# Shaping a minibinder against a C39 peptidase domain

An exposed β-strand poses a double chemical problem: its backbone offers hydrogen bonds that demand precise alignment, while the surrounding side chains mix oily surfaces with charges. Such a site, flanked by helices, lies on our target, a cysteine peptidase family C39 domain-containing protein from Eubacteriales.

Target sequence: MTIDYKGALSVKAGPLLLRRYILKISLILQEYPYECGVACLAMIGAFHGKSIKLEEYRKLFNCPTQRQSFDDICKAAAKISLETTGIKIKELKDSLIFPCIGQLEITEGSLHFVVIYSVGENIVIADPARGLRQIPNDIFNKIFTGNVLLFRVKT

Starting 66-residue minibinder: MYWVFIELRIIAEWEGGILSIFQVSPDGDKRKLLARYKVPDSEDDAIDVLERWFAERGINVEIPRD

Folding the sequences together gives this model.
């Protein structure tokens, strides 16, 4: 099967099995440059059936008007029954728990959080500043710090 | 609400009662609009439209529903 970008669907035979690679995403953008951590937690929370309203997540942080650390996000996540595990890895693996929050360094010293939904030859991310992106793995890895925050629903 | 069809490089957006279907460029930087539909009532209706859009093009997708 071949898909032509201009026609999108220039296929000669019906493909059988695309259902395994469909992601459902509630995109929640930051309203201020210092809120990337709040917005990322909001997208994680929405994935797990929590509120989709950014303002409800601001209330979980002591200082939501300051750039958030992973520790800040961990403390906020606990308030909505999400357990967190911080790890540092050389590269993303499809065995990780998704969605998770990854840290980027776009330019030296400029740290930013994104939500990672899927890893493969292309990585699906939601950037609180820029929106939903599906970008090549090698491009992502040029700016990925290796720091990841994993989430689990607390039972 | 967004649905991402990873292997097809398609993103479907349902916002404000409008379903928009985009082709994403290989580098992820650009989107080309393929189709747009008014779907004001529900997410399930948007899923129905999207599944039909794919079926008309020979692609069988099963989008998860809540």
């Amino acid at each position: 099967m071949t898909i032509d970008y201009k026609g999108a669907l220039s296929v000669k035979a019906g493909p059988l099995l695309l259902r395994r690679y469909i992601l459902k995403i509630s995109l929640i953008l930051q309203e201020y440059p210092y809120e990337c951590g709040v917005a990322c937690l909001a997208m994680i929370g929405a994935f797990h059936g929590k509120s989709i309203k950014l303002e409800e997540y601001r209330k979980l942080f002591n200082c939501p008007t300051q750039r958030q650390s992973f520790d800040d996000i961990c403390k906020a996540a606990a308030k909505i029954s999400l357990e967190t595990t911080g790890i540092k890895i050389k590269e993303l693996k499809d065995s990780l728990i998704f969605p998770c929050i990854g840290q980027l360094e776009i330019t030296e010293g400029s740290l930013h959080f994104v939500v990672i939904y899927s890893v493969g030859e292309n990585i699906v991310i939601a950037d609180p500043a820029r929106g939903l992106r599906q970008i090549p793995n090698d491009i992502f890895n040029k700016i990925f710090t290796g720091n990841v925050l994993l989430f689990r629903v607390k039972t | 609400m967004y649905w991402v069809f990873i292997e097809l490089r398609i993103i479907a957006e349902w916002e404000g009662g409008i379903l928009s279907i985009f082709q994403v460029s290989p580098d992820g930087d650009k989107r080309k609009l393929l189709a747009r539909y008014k779907v004001p009532d529900s997410e399930d209706d948007a899923i129905d439209v999207l599944e039909r859009w794919f079926a008309e093009r020979g692609i069988n997708v099963e989008i998860p529903r809540d």

Nothing here was measured; all structures and binding effects are computational predictions.

Initially, binder Tyr2, Val4 and Ile6 form backbone hydrogen bonds with target Ile25, Leu23 and Tyr21, respectively. Each variant is built on, and compared with, the best design so far, called the baseline.

## 1. F5P+W53R+I59T

Binder Phe5, in the first strand, rests against target Ile22, and loop residue Ile59 against target Leu9. Helical Trp53 has no steady target contact.

The variant scores far below the baseline and is dropped. The model finds no reliable placement for it. Proline may distort the pairing strand, although losing the other hydrophobic side chains could also matter.

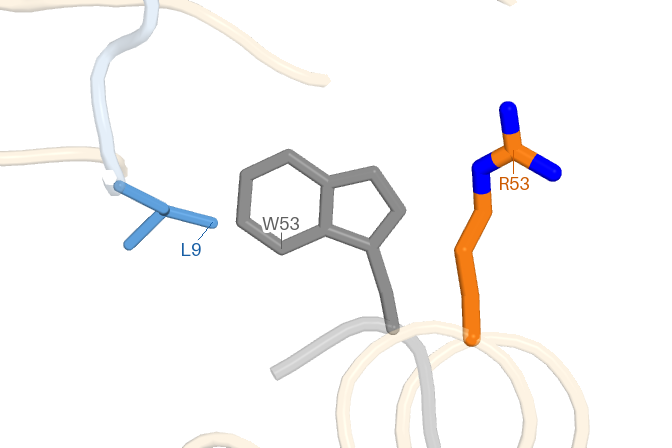
W53R overlaid on the earlier pose near target Leu9, with the old side chain gray, the new one orange and the target blue. Each close-up shows one of several predicted models, with close polar atoms joined by dashes; the text follows the consensus of the predictions, so the two can differ.

## 2. G58Y+N60M

Both positions lie in a binder loop, where Gly58 makes no lasting contact and Asn60 grazes target Leu18.

The pair is computed to be unfavorable, so the baseline stands. The binder shifts, with Tyr58 only brushing target Gly7 and Met60 target Leu18. The added bulk apparently finds little to grip.

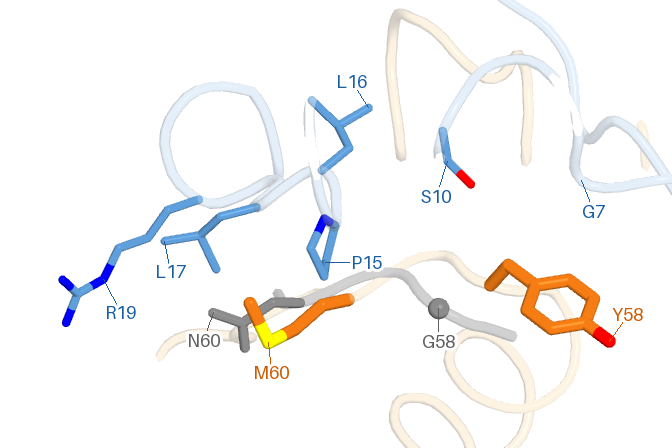
G58Y+N60M with target Gly7, Ser10, Pro15, Leu16, Leu17 and Arg19.

## 3. Y2W+F5I

Binder Tyr2 pairs with the backbone of target Ile25 and lies against target Leu27 and Leu132. Further along the strand, Phe5 meets target Ile22.

This variant is far less likely to bind, by the model, and is discarded. No dependable complex emerges. Both positions remain hydrophobic, which suggests that shape matters at one or both.

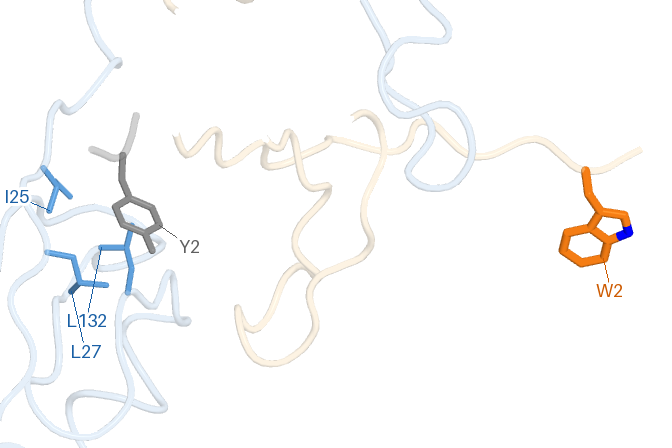
Y2W overlaid on the earlier pose beside target Ile25, Leu27 and Leu132.

## 4. I6L+V61L

Binder Ile6, just past the first strand, touches target Tyr21, Leu23 and Val124, and its backbone bonds to target Tyr21 and Gln134. Loop residue Val61 touches target Leu18.

The modelled interaction gets stronger, and both replacements enter the baseline. In a shifted pose, Leu6 retains only target Tyr21 and Leu23, Leu61 has no steady partner, and binder Ile59 gains target Ile3. These contacts do not readily explain the improvement.

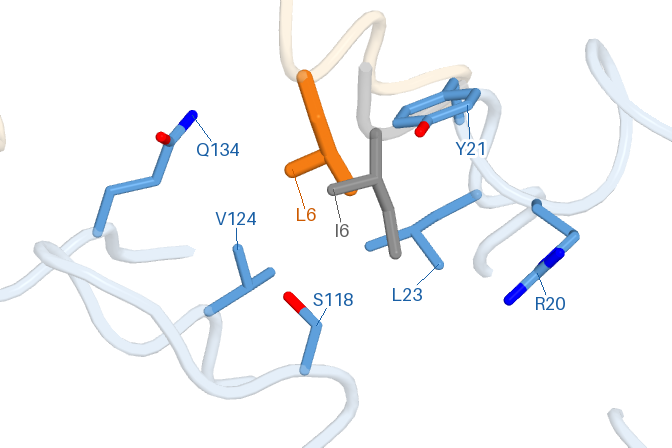
I6L among target Tyr21, Leu23, Val124 and Gln134.

## 5. V4I+R31W

Binder Val4 pairs with and leans on target Leu23. Arg31, in the binder's fourth strand, hydrogen-bonds to the backbone of target Leu132.

The change is predicted to be harmless but brings no clear gain, and is not kept. Ile4 preserves the backbone pairing while touching target Ile25 and Leu132, and Trp31 also meets that leucine. New nonpolar contact may roughly offset what is lost.

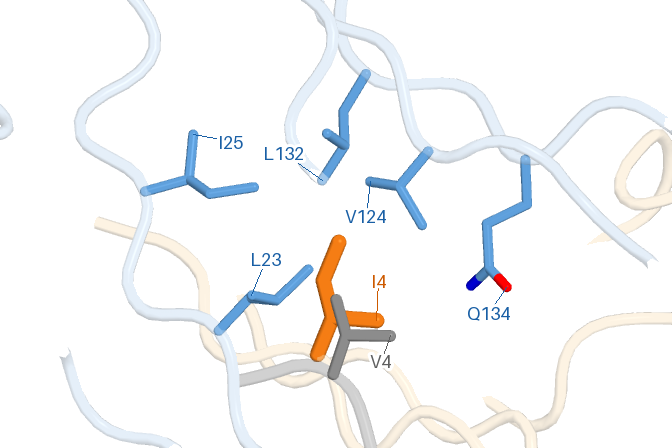
V4I with target Leu23, Ile25, Val124 and Leu132.

## 6. Y2E+I11T

Binder Tyr2 covers target Leu27 and Leu132, and Ile11, in the binder's second strand, also touches the latter.

Together the replacements are predicted to be very harmful, and neither is retained. The model cannot place the binder with confidence. A carboxylate and a small polar side chain are probably poor covers for these leucines.

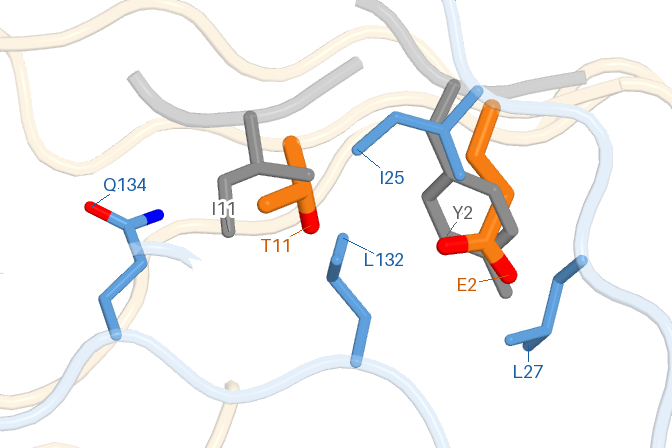
Y2E+I11T near target Ile25, Leu27, Leu132 and Gln134.

## 7. W3F+L8N+R9H

In the binder, Trp3 lies against target Lys24, Leu8 touches target Ile3, and Arg9 just reaches target Glu121.

The result scores below the baseline and is set aside. Phe3 still meets target Lys24, Asn8 skims target Arg20, and His9 has no stable partner. As the pose moves, binder Ile63 and Pro64 gain contacts, but Ile59 loses target Ile3 and Asp66 loses its salt bridge to target Lys24. The losses may outweigh the gains.

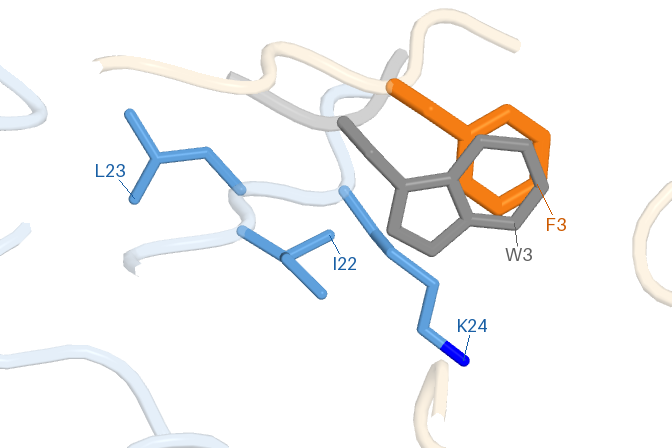
W3F beside target Ile22, Leu23 and Lys24.

## 8. W3F+E7D

Binder Trp3, against target Lys24, now changes alongside loop residue Glu7, which rests on target Tyr21.

The modelled interaction gets weaker, leaving the baseline unchanged. Phe3 keeps the lysine contact, Asp7 forms a salt bridge with target Arg20, and binder Ile63 and Pro64 again gain contacts. An exposed ion pair may be worth little in water. The smaller ring at position 3 is another suspect, though it is never tested alone.

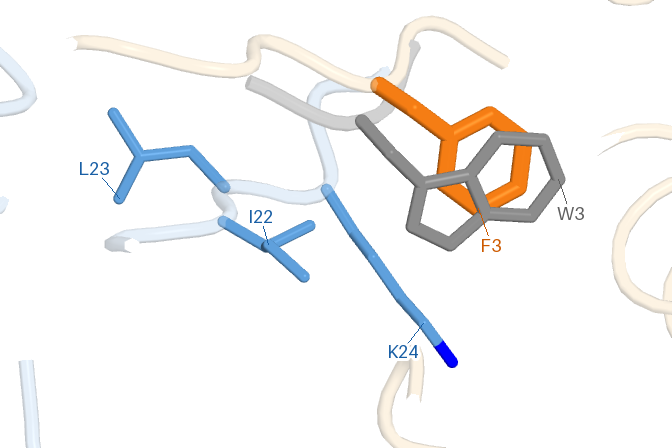
W3F with target Ile22, Leu23 and Lys24.

## 9. E7L+N60D

Binder Glu7 contacts target Tyr21, while Asn60, in another binder loop, has no steady partner.

The pair is computed to be highly favorable and joins the baseline. Leu7 nestles among target Leu17, Leu18 and Tyr21, and Asp60 meets target Pro15. Binder Leu8 and Leu61 gain target Leu18, and Leu61 also reaches target Ile22, although Ile59 leaves target Ile3. Leucine plausibly suits this oily helical patch better than a charge does, but Asp60 may share the credit.

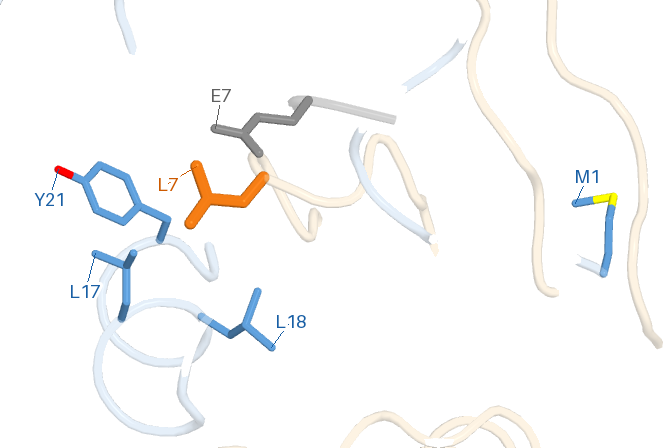
E7L with target Met1, Leu17, Leu18 and Tyr21.

## 10. W53F+D66N

Trp53, in the binder's helix, has no consistent target contact. Terminal Asp66 forms a salt bridge with target Lys24.

By the model, this variant is much less likely to bind, and it is dropped. Phe53 reaches target Ile3 and other contacts appear, but the salt bridge disappears and binder Leu7 loses target Leu17 and Leu18. Either the missing charge or repacking around the smaller ring could be responsible.

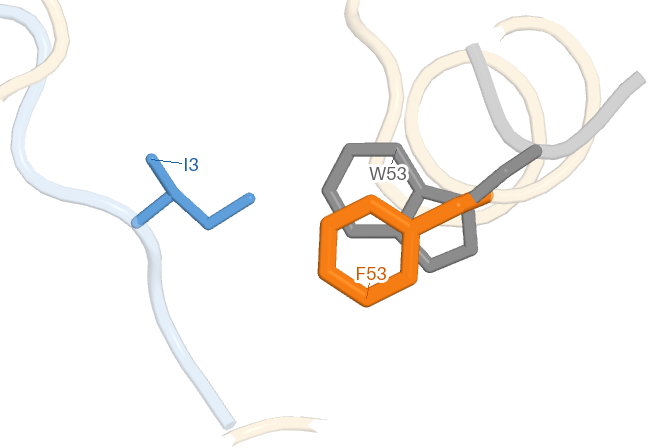
W53F near target Ile3.

## 11. Y2G+E62W+D66Y

Binder Tyr2 sits against target Leu27 and Leu132. The binder's Glu62 and Asp66 form salt bridges with target Arg19 and Lys24, respectively.

The combination scores far below the baseline and goes no further. No trustworthy pose is found. Glycine removes the ring and may loosen the strand, while the other replacements remove complementary charges, so the blame cannot be divided.

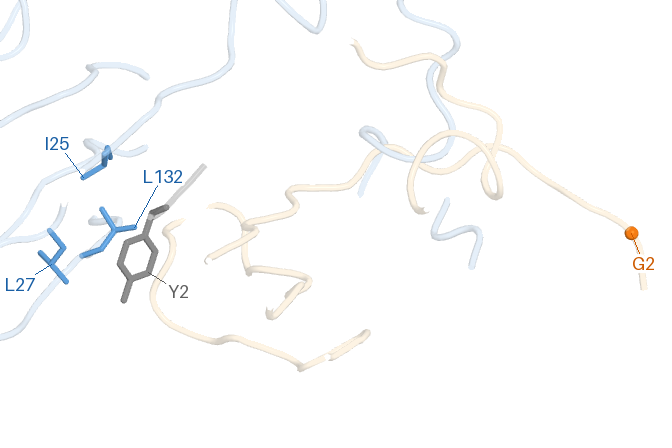
Y2G overlaid on the earlier pose near target Ile25, Leu27 and Leu132.

## 12. F5I+L7D

Binder Phe5 touches target Ile22, and Leu7 occupies the patch formed by target Leu17, Leu18 and Tyr21.

The modelled interaction gets much weaker, so both original residues stay. The binder shifts, leaving Ile5 with only glancing contacts and Asp7 with no steady ones. Binder Leu8 and Asp60 lose their partners too. A charge facing the hydrophobic patch is a likely cost, perhaps compounded by losing the phenyl ring.

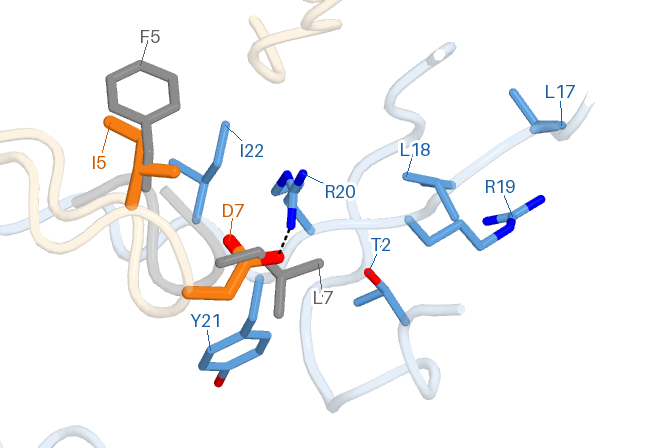
F5I+L7D with target Leu17, Leu18, Tyr21 and Ile22.

## 13. I10T+I11V+R31W

In the binder's second strand, Ile10 has no regular partner and Ile11 touches target Leu132. Binder Arg31 hydrogen-bonds to that leucine's backbone.

This set is predicted to be helpful, and all three replacements are carried forward. Thr10 hydrogen-bonds to target Tyr5, and Trp31 lies against target Leu132, which Val11 now only grazes. Since R31W brought no net gain alongside V4I, the benefit may come from the new hydrogen bond or from the combination.

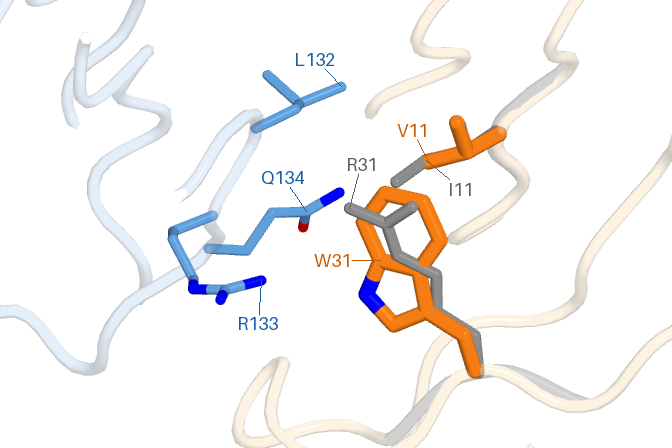
I11V+R31W beside target Leu132, Arg133 and Gln134.

## 14. L7W+T10F+Q23T

Binder Leu7 covers the target's helical patch, Thr10 bonds to target Tyr5, and Gln23, in the third strand, bonds to the backbone of target Ile3.

These replacements are computed to be strongly unfavorable and are discarded. Both hydrogen bonds vanish, Trp7 keeps only target Tyr21, and binder Leu8, Trp53 and Leu61 lose contacts. Tryptophan may be too bulky for the patch, though the polar losses could matter as much.

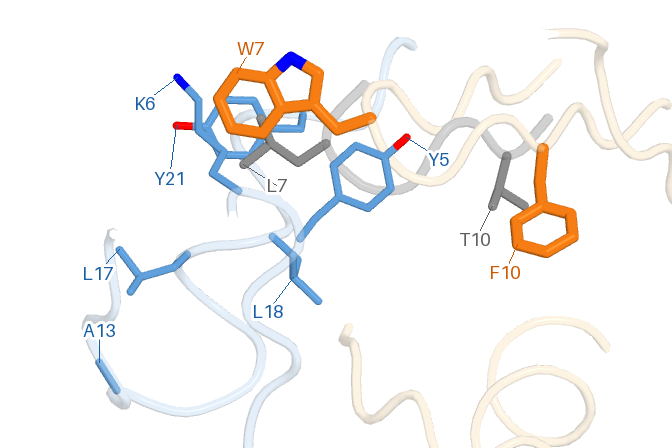
L7W+T10F with target Tyr5, Leu17, Leu18 and Tyr21.

## 15. Y2S+L8V

Binder Tyr2 shields target Leu27 and Leu132, while loop residue Leu8 touches target Leu18.

The variant scores far below the baseline, which remains in place. As with every other variant lacking Tyr2, no convincing complex forms. That pattern suggests the tyrosine is an anchor, although shortening Leu8 may contribute.

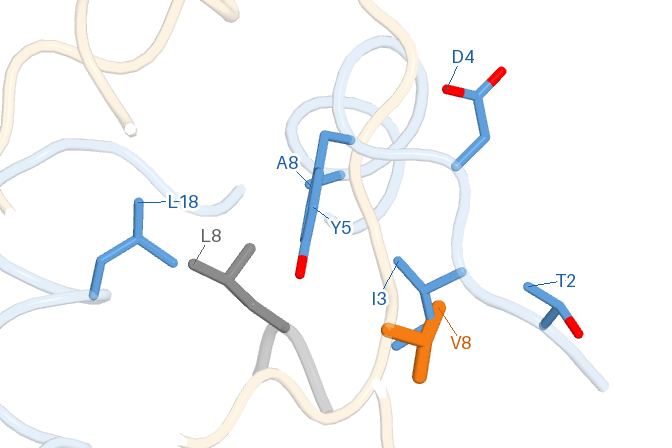
L8V overlaid on the earlier pose near target Ile3, Tyr5 and Leu18.

## 16. L6S+I59F

Binder Leu6 pairs with the backbone of target Tyr21 and presses against target Tyr21 and Leu23. Binder Ile59 now contacts target Tyr5.

The pair is predicted to be very harmful and is not adopted. Ser6 keeps the pairing and adds a hydrogen bond, but loses the nonpolar contacts. The pose shifts, Phe59 meets target Leu9, and binder Leu7, Leu8 and Thr10 lose contacts. An extra hydrogen bond seems insufficient to replace the lost packing.

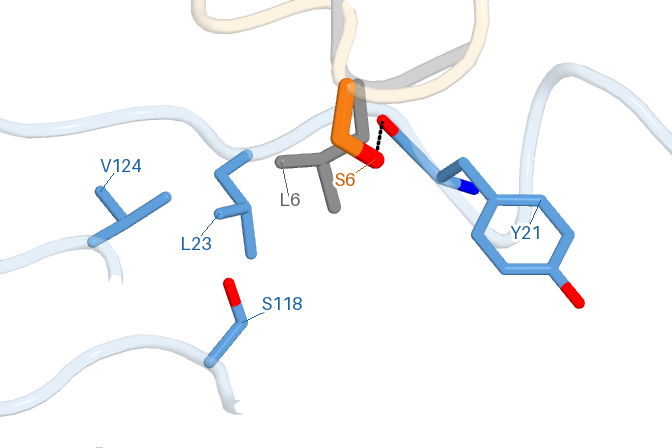
L6S among target Tyr21, Leu23, Ser118 and Val124.

## 17. L6I+L61A

Binder Leu6, against target Tyr21 and Leu23, returns to isoleucine. Binder Leu61, against target Leu18 and Ile22, becomes alanine.

The design is less likely to bind, by the model, so both leucines stay. Ile6 keeps the same partners, whereas Ala61 scarcely reaches target Leu18. Truncating position 61 is the more visible explanation, though branching at position 6 could also count.

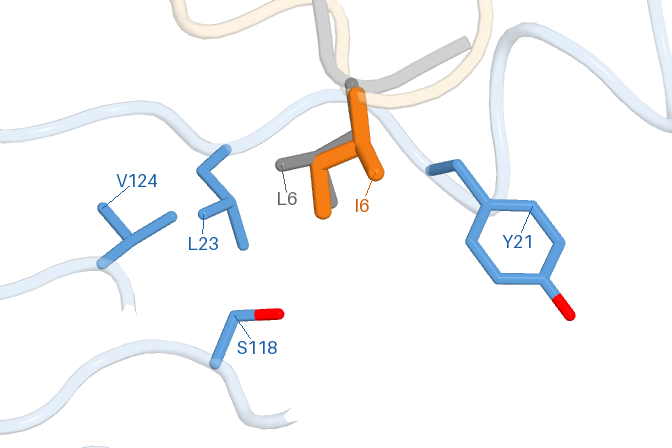
L6I with target Tyr21, Leu23, Ser118 and Val124.

## 18. L7F+E62I

Binder Leu7 contacts target Leu17, Leu18 and Tyr21, and Glu62 pairs its charge with target Arg19.

The modelled interaction gets weaker, and the baseline holds. Phe7 retains only target Tyr21, and Ile62 merely brushes target Ile22. Binder Val4 gains target Val124, but Leu8 and Leu61 lose their packing. Like tryptophan, phenylalanine appears to fit less well than leucine, and the lost salt bridge may add to the cost.

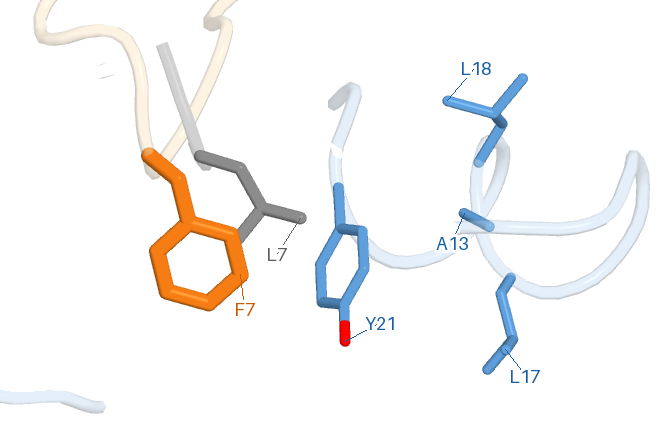
L7F near target Ala13, Leu17, Leu18 and Tyr21.

## 19. L7E+D60N

Binder Leu7, on the helical patch, and Asp60, against target Pro15, revert to their starting identities.

The reversal is computed to be highly unfavorable and is rejected. Glu7 finds a salt bridge with target Arg20, but the binder shifts, Leu8 leaves target Leu18, and Thr10 and Trp53 leave target Tyr5. Mirroring variant 9, this suggests that the ion pair cannot substitute for covering the patch.

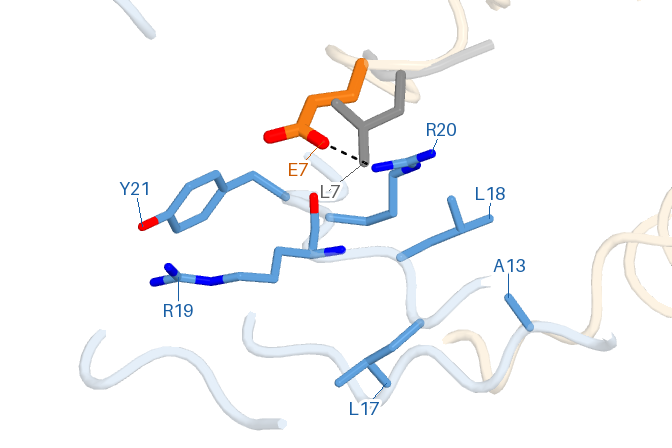
L7E with target Leu17, Leu18, Arg20 and Tyr21.

## What this target wants from a binder

The best design is variant 13, carrying I6L+E7L+I10T+I11V+R31W+N60D+V61L. It scores far above the start, and its interface is predicted with confidence.

Final sequence: MYWVFLLLRTVAEWEGGILSIFQVSPDGDKWKLLARYKVPDSEDDAIDVLERWFAERGIDLEIPRD

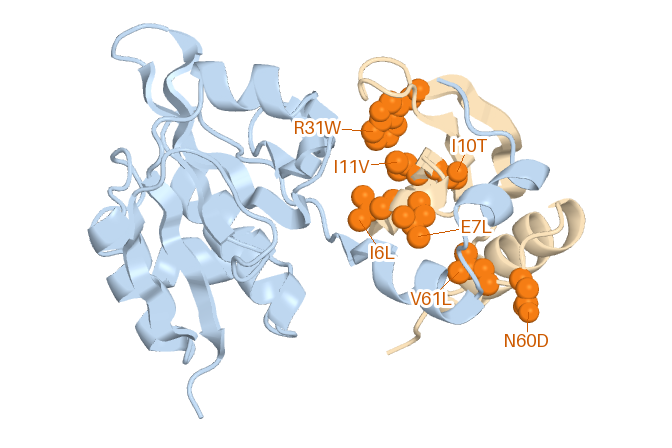
The final complex, with the target pale blue, the binder pale orange and side chains that differ from the start as orange spheres.

The predictions favor backbone pairing through binder positions 2, 4 and 6, supported by well-fitted hydrophobic side chains: Tyr2 over target Leu27 and Leu132, Trp3 on target Lys24, Phe5 on target Ile22, and Leu6 against target Tyr21 and Leu23. They also favor leucines at binder positions 7, 8 and 61, clustered around target Leu18.

Around this core, the preferred design places acidic Glu62 and Asp66 opposite target Arg19 and Lys24, Asp60 by target Pro15, and the hydrogen-bonding Thr10 by target Tyr5.

The model disfavors variants that replace Tyr2 or Phe5, put acidic or aromatic residues at position 7, shrink the contacting leucines, or remove the charges at positions 62 and 66. Because replacements always come in groups here, each single-position preference remains an inference.